# Mutating a minibinder against the 5-oxoprolinase subunit PxpB

The starting design was a 70-residue, three-helix minibinder that lay against the strands and loops of PxpB, a subunit of bacterial 5-oxoprolinase. All structures and outcomes described here were predicted by a model and may differ from real binding.

Target sequence: MTRVRLVWSSERSVHLMVPAEGDASPGLRVARVAAALRSARIPGVLDLTPASTTIQIELDPHAPDPEAVANRSLTIAERALAANARAAPTREISVPVCYDADLGPDLASLAADAGMHPKEAAKRHASDAYAVRFLGFSPGFAYLDGLAPELHAPRLGTPRTRVPAGSVGIAGSRTGIYPQATPGGWRLIGATPLRVFDASRERPSLFEPGDRVRFHAVTRAAFDEIAAEQGRRDDD

Starting binder sequence: SDEEEEKEELEDEAFNEMKKLYEKYQKAGKKNREENIKKFKKQMQKIIDKYKEVSPLLEDLKDQGVANLQ

The two are predicted to dock like this:
């Protein structure tokens, strides 16, 4: 339970008591509350002094309603802690990928351009840790940082009219996963059986900015088994 | 390298501008959809032109936005 409390220390000074229990370290939670309070630019707040589990708020002695300023600060702090609980700071998501040629029709040509066998290119792609830089506008489409330079490749000259959902691709210095069947020009190197976007889930997108991502190669049989567990349909 | 860091900063700036623009049109909903998509395309193209030294990522984002606003 995360409830922030106000404790007055003088007519001009109030402390926000940030609960010791929570999803993140006490110091991180205090830092997030302090950042939210600074961003709000609350009239009547002269200064904010964060400590390990508290934030001291220094009030303008000429402000007409110091209790209203304190209560607004409390509301903002509680909202910042609620937002922090939703935005879990460090997750690592393991993504199974089948790199078979029928699921990754551009793997062989991309590998040849890089001077590698297709199995070496797939292994190289799966070896690195990636980070979600941002989400694109197609729901669930995450743009991943961390692609090895030898795997960088331009988009296809002629885009495909249909890229299946779950296709794993490379374009420029980025790798990513198509969340839905769409036209697209990324070079396709494999596919994941995971649903990276599902509007029925509480969190529809599998990925959020800041997530760490690792790929791991799976056989076609394992791909098919995981897809059945996910309820995926080929026509998606 | 300093050059890669500068490109990443430019990409972040461009993405943030495009995101703000996309959210504006997403919130407008489906009223006047055809006209709003035309305006969205034009404004996205202005951002692409402003940040033309960064990757084709921006064209991708424009295309995704158009498809989603349909």
């Amino acid at each position: 339970m995360t409830r922030v409390r106000l404790v007055w220390s003088s007519e001009r000074s109030v402390h926000l008591m940030v609960p010791a229990e929570g999803d993140a370290s006490p110091g991180l939670r205090v830092a997030r509350v302090a950042a939210a309070l600074r961003s709000a630019r609350i009239p009547g707040v002269l200064d904010l002094t964060p400590a390990s589990t508290t934030i001291q708020i220094e009030l303008d002695p000429h402000a007409p309603d110091p209790e209203a300023v304190a209560n607004r600060s409390l509301t903002i702090a509680e909202r910042a802690l609620a937002a922090n609980a939703r935005a879990a700071p460090t997750r690592e998501i393991s993504v199974p990928v089948c790199y078979d040629a029928d699921l990754g029709p551009d793997l062989a040509s991309l590998a040849a351009d890089a001077g590698m066998h297709p199995k070496e290119a797939a292994k190289r792609h799966a070896s690195d840790a990636y980070a979600v830089r941002f989400l694109g506008f197609s729901p669930g489409f995450a743009y991943l940082d961390g692609l090895a330079p030898e795997l960088h490749a331009p988009r296809l000259g002629t885009p495909r009219t249909r890229v299946p959902a779950g296709s794993v691709g490379i374009a420029g210095s980025r790798t990513g996963i198509y969340p839905q069947a769409t036209p697209g020009g990324w070079r396709l190197i494999g596919a994941t059986p995971l649903r990276v976007f599902d509007a029925s889930r509480e969190r529809p997108s599998l990925f959020e900015p800041g997530d760490r991502v690792r790929f791991h190669a799976v056989t076609r049989a394992a791909f098919d088994e995981i897809a059945a567990e996910q309820g995926r349909r080929d026509d998606d | 390298s300093d050059e890669e860091e500068e490109k990443e900063e430019l990409e972040d700036e461009a993405f943030n501008e495009m995101k703000k623009l996309y959210e504006k049109y997403q919130k407008a909903g489906k009223k006047n959809r055809e006209e709003n998509i035309k305006k969205f395309k034009k404004q996205m193209q202005k951002i692409i032109d402003k940040y033309k030294e960064v990757s084709p990522l921006l064209e991708d984002l424009k295309d995704q936005g158009v498809a989603n606003l349909q």

On the binder's first helix, E11 and D12 formed salt bridges with target R174 and R133, respectively, and F15 rested against target F134. Binder M18, K19, Y22, M44 and L61 gathered around target F137, a loop residue. On the third helix, L57 touched target F134 and Y143, while D60 made polar contacts with target Y143, R155 and W186. Binder Q64 and N68 hydrogen-bonded to the backbone of the loop bearing F137.

Each round mutated the best design so far, called the baseline. Mutations always refer to the binder.

## Round 1: Y22→F

The Y22→F variant, modelled with the target, was a far stronger binder than the starting design and became the baseline. Both rings lay against target F137, but the pose shifted and binder D60 settled against target R155. Removing the hydroxyl plausibly suited a nonpolar contact, since burying an unpaired polar group is costly.

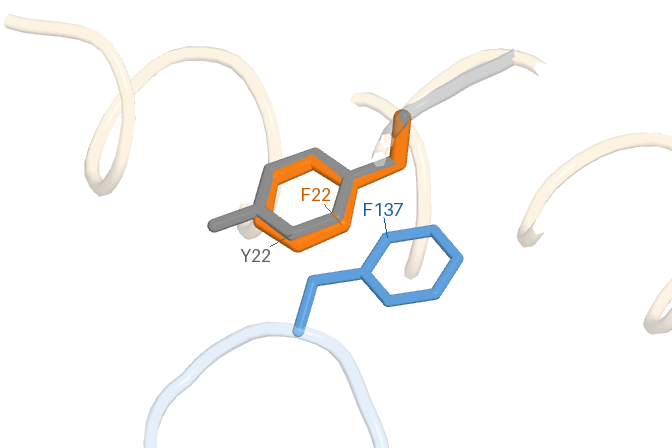
Y22→F beside target F137, with the old side chain in gray, the new one in orange and target residues in blue. Here and below, any dashes link polar atoms that lie close in one sampled model; the text follows the consensus of the predictions, so the two can differ.

## Round 2: E11→P

E11→P was predicted to bind much more weakly than the baseline and was discarded. The salt bridge to target R174 disappeared, proline made no lasting contact, and the pose moved. Proline also lacks the backbone NH that a helix needs, so distortion may have compounded the loss of charge.

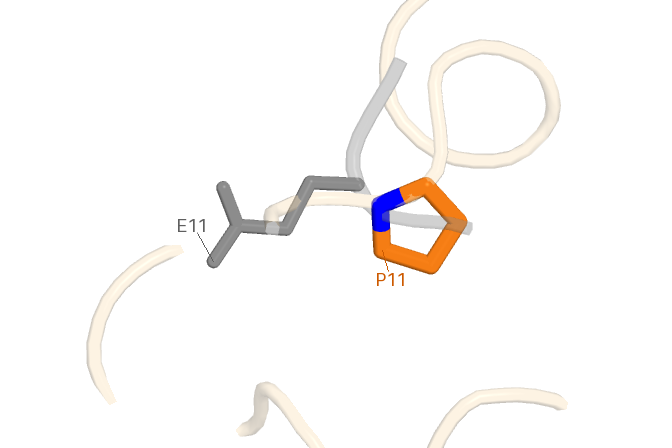
E11→P, with no target residue near enough to be drawn.

## Round 3: K19→L and E23→F

Together, K19→L and E23→F strongly disfavored complex formation in the model, and neither was kept. Leucine preserved lysine's contact with target F137, while F23 reached target M17, which glutamate had not touched. The added hydrophobic contact came with a shifted pose, perhaps a poorer fit overall.

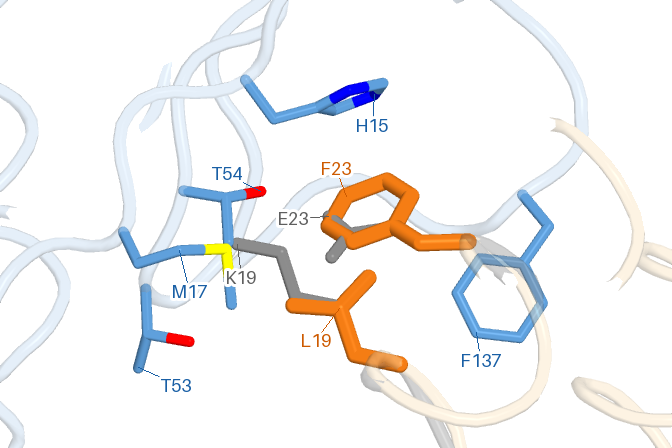
K19→L and E23→F with target H15, M17, T53, T54 and F137.

## Round 4: F15→W and M44→I

With F15→W and M44→I, predicted binding decreased, so the baseline stood. Tryptophan still touched target F134, reached A51 and hydrogen-bonded to the L135 backbone, but gave up F137. In the second helix, isoleucine lost methionine's glancing contact with that same target ring. Reduced coverage of F137 may have outweighed the gains.

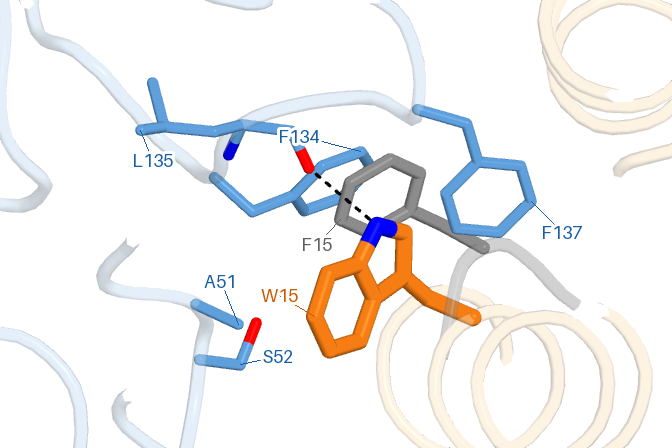
F15→W with target A51, S52, F134, L135 and F137.

## Round 5: F22→V and D60→E

The computed outcome for F22→V with D60→E was a loss against the baseline, and both were dropped. Valine still touched target F137, though it has less surface to offer. Glutamate kept the salt bridge to target R155 but lost the hydrogen bond to W186, suggesting that its extra methylene misplaced the carboxylate. Either mutation could have been responsible.

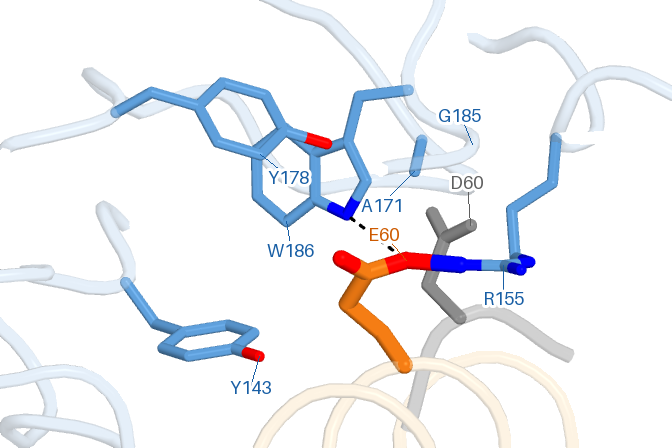
D60→E among target Y143, R155, Y178 and W186.

## Round 6: K19→R and P56→E

The variant carrying K19→R and P56→E was modelled as a stronger binder and became the baseline. Arginine retained the contact with target F137. In the third helix, where proline had made no steady contact, glutamate lay against target R155 and hydrogen-bonded to its backbone. This attachment may have helped, although the pose also shifted and neither mutation was tested alone.

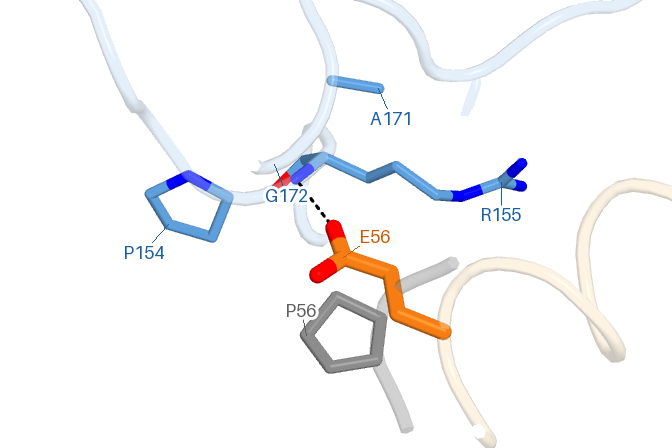
P56→E near target P154, R155, A171 and G172.

## Round 7: F22→Y and E56→R

Combining F22→Y and E56→R gave a far weaker predicted binder, which was set aside. Tyrosine returned the hydroxyl to the contact with target F137, undoing round 1. R56 lost the backbone hydrogen bond and only grazed target R155, possibly through charge repulsion. A new contact between binder L57 and target R174 evidently did not compensate.

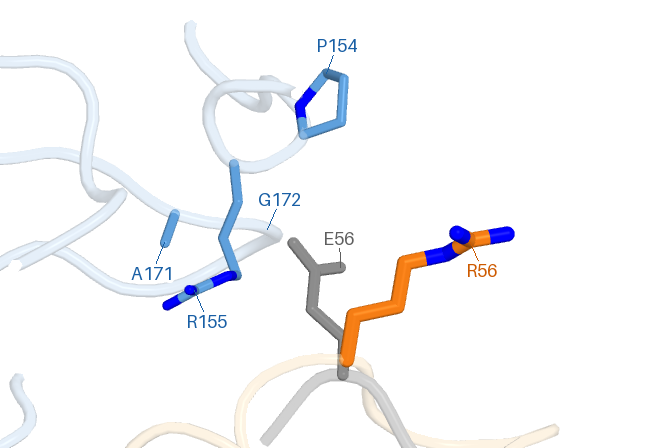
E56→R near target P154, R155, A171 and G172.

## Round 8: F15→M and N68→Q

Relative to the baseline, F15→M with N68→Q favored the modelled complex, and both were carried forward. Methionine kept target F134 but released F137. Glutamine traded asparagine's hydrogen bond to the F137 backbone for a contact with target S138. In the shifted pose, binder R19 hydrogen-bonded to the target L135 backbone, while binder Q64 no longer leaned on F137.

Flexible methionine may have allowed better seating, though its share of the gain is unknown. Losing the contact between position 15 and F137 was therefore unlikely to explain round 4 by itself.

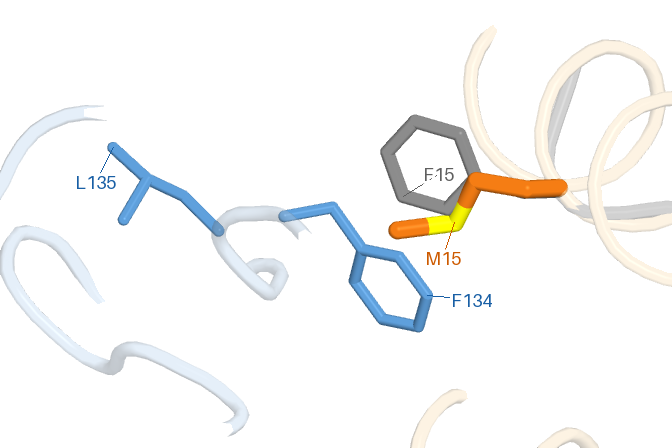
F15→M beside target F134 and L135.

## Round 9: M18→A

M18→A increased predicted binding and entered the baseline. Even alanine reached target F137, and the backbone of binder E8 gained a hydrogen bond to target R133. A small, helix-favoring residue may have relieved crowding and let the first helix settle.

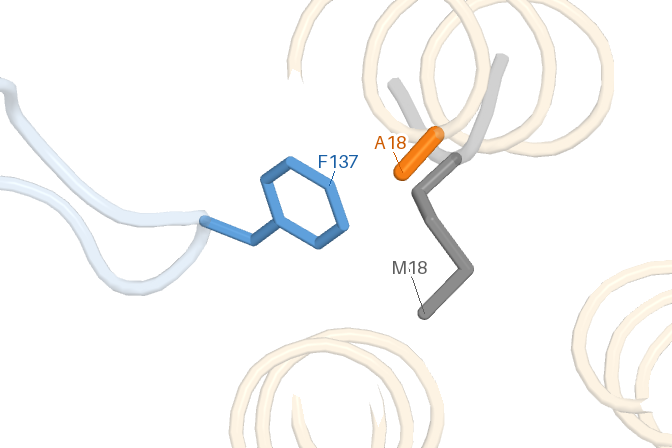
M18→A beside target F137.

## Round 10: L61→I and G65→A

For L61→I with G65→A, the predicted result was a loss, leaving the baseline unchanged. Isoleucine retained target F137 and Y143 but lost G136, and binder Q64 regained F137. Alanine, like glycine, only brushed that ring. These small contact changes did not clearly explain the decline.

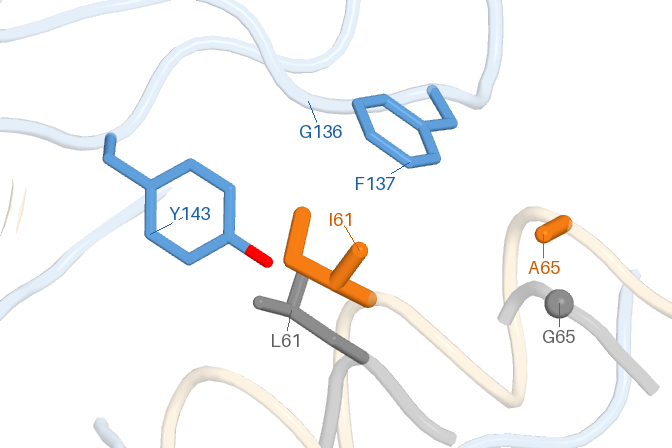
L61→I and G65→A with target G136, F137 and Y143.

## Round 11: F22→V and D63→L

The F22→V and D63→L variant was a weaker binder in the model and was not retained. Valine again offered target F137 a smaller partner. In the third helix, leucine exchanged aspartate's salt bridge with target R155 for a contact with P159. Binder D60 also lost its hold on target Y143, and binder E8 approached the like-charged target D145. Poorer polar pairing could thus have contributed.

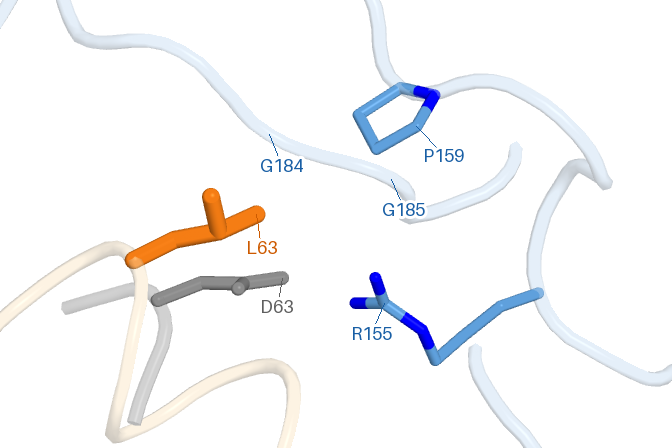
D63→L with target R155, P159, G184 and G185.

## Round 12: F22→V and G65→F

F22→V paired with G65→F was expected to bind far more weakly than the baseline and was rejected. Both new side chains touched target F137, but the pose shifted. Despite gaining other contacts, the binder lost hydrogen bonds from E8 to target R133 and from D60 to target Y143. A ring in place of glycine may have pried the interface out of alignment.

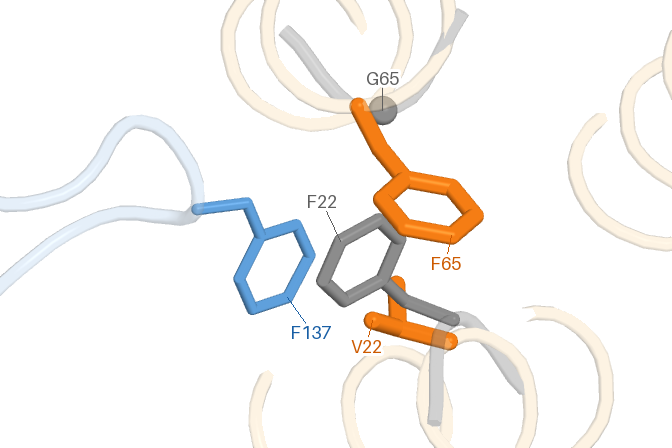
F22→V and G65→F around target F137.

## Round 13: R33→A and K52→P

R33→A and K52→P left predicted complex formation essentially unaffected, so the baseline remained. Neither position, in the second helix and a loop respectively, engaged the target before or after. This proline lay outside both the helices and the interface, which probably explains why it was tolerated.

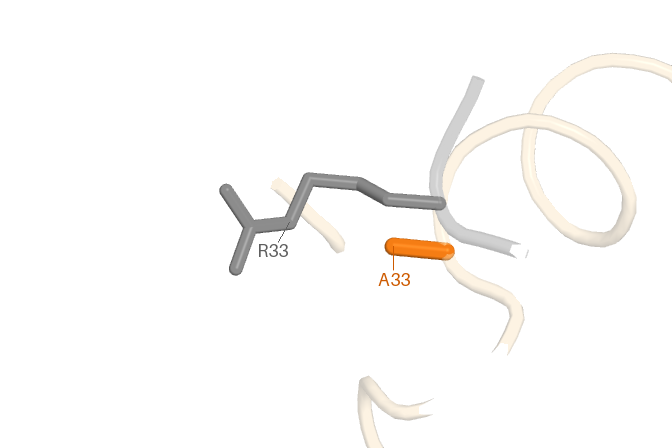
R33→A, with no target residue close enough to appear.

## Round 14: L61→V

L61→V produced no clear change in computed binding and was not adopted. Like isoleucine, valine kept target F137 and Y143 and lost G136, while binder Q64 regained F137. The G136 contact thus seemed dispensable, hinting that the loss in round 10 came from A65 or from isoleucine's particular shape.

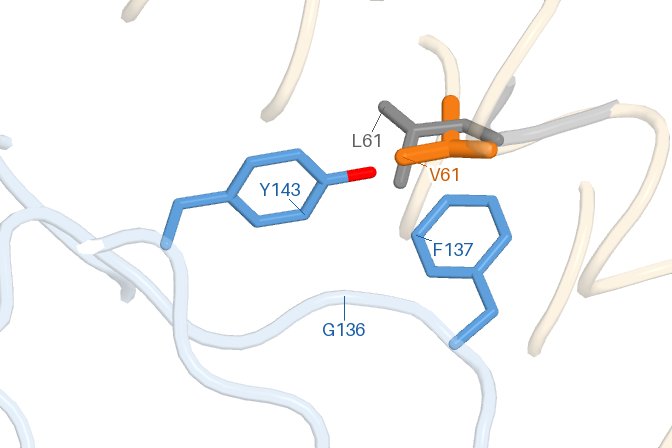
L61→V with target G136, F137 and Y143.

## Round 15: E11→K

The modelled outcome for E11→K was a loss against the baseline, which kept its glutamate. E11 had been bridging target R133 and R174, and lysine put a positive charge beside both. Although it touched target F134, the hydrogen bond from binder E8 to R133 vanished. Together with round 2, this pointed to a preference for an acid here.

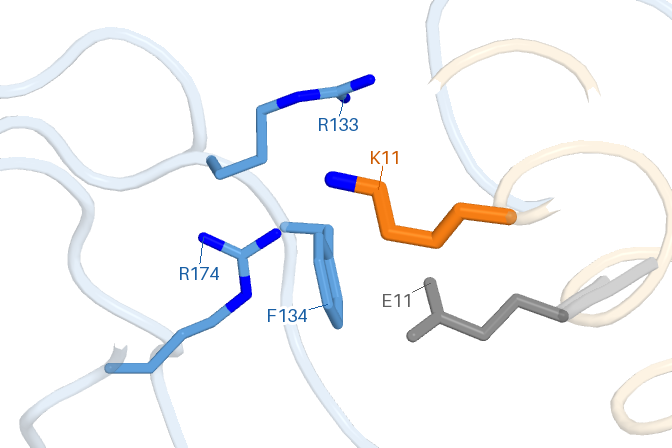
E11→K with target R133, F134 and R174.

## Round 16: D60→E and G65→N

The variant with D60→E and G65→N was modelled as a much weaker binder and was discarded. E60 kept its salt bridge to target R155, but its hydrogen bonds moved from Y143 and W186 to Y178 and the G185 backbone. N65 pressed against target F137. As the pose shifted, binder R19 and Q64 lost their hydrogen bonds to the target backbone. The longer side chains may have displaced the binder from the loop.

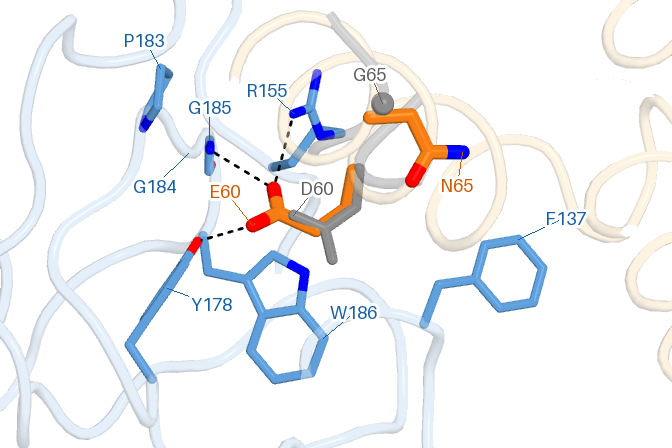
D60→E and G65→N with target F137, R155, Y178, G185 and W186.

## Round 17: D60→A and Q64→R

D60→A with Q64→R made the predicted binder far weaker than the baseline, and neither was kept. The model could not place this variant reliably, so its contacts are unknown. D60 had linked target Y143, R155 and W186, while Q64 had hydrogen-bonded to Y143 and the backbone of F137 and S138. Replacing both probably dismantled the third helix's polar anchorage.

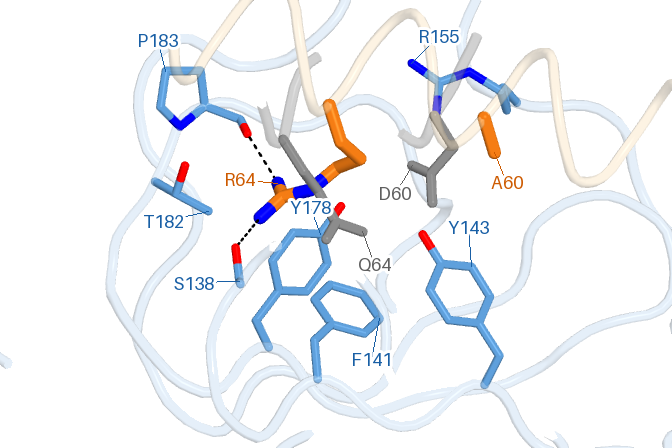
D60→A and Q64→R with target S138, F141, Y143, R155 and Y178.

## The resulting design

The best design was the baseline established in round 9, carrying F15→M, M18→A, K19→R, Y22→F, P56→E and N68→Q. It was predicted to bind far better than the starting design, with a confidently modelled interface.

Final binder sequence: SDEEEEKEELEDEAMNEARKLFEKYQKAGKKNREENIKKFKKQMQKIIDKYKEVSELLEDLKDQGVAQLQ

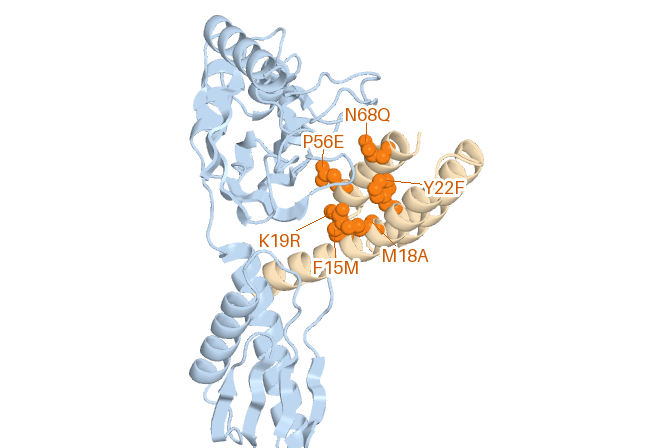
The final complex, with the target in pale blue, the binder in pale orange and side chains that differ from the start as orange spheres.

## What the target wants from a binder

The predictions favor a close nonpolar fit around target F137, with phenylalanine at binder position 22, small alanine at 18 and leucine or valine at 61. Binder M15 and L57 cover target F134, while R19 both touches F137 and hydrogen-bonds to the L135 backbone. M15, R19, E56 and Q68 arrived in pairs, so their individual value remains uncertain.

They also favor acids facing the target's arginines: binder E11 and D12 toward the R133 and R174 patch, and D60 and D63 toward R155. Short aspartate at 60 additionally reaches target Y143 and W186, and glutamine at 64 secures the loop backbone.

The models argue against proline or lysine at binder position 11 and tyrosine at 22. Valine at 22, arginine at 56, replacements for D60 and anything larger than glycine at 65 also warrant caution, although these were only tested alongside other mutations. Added bulk repeatedly brought new contacts without improving predicted binding.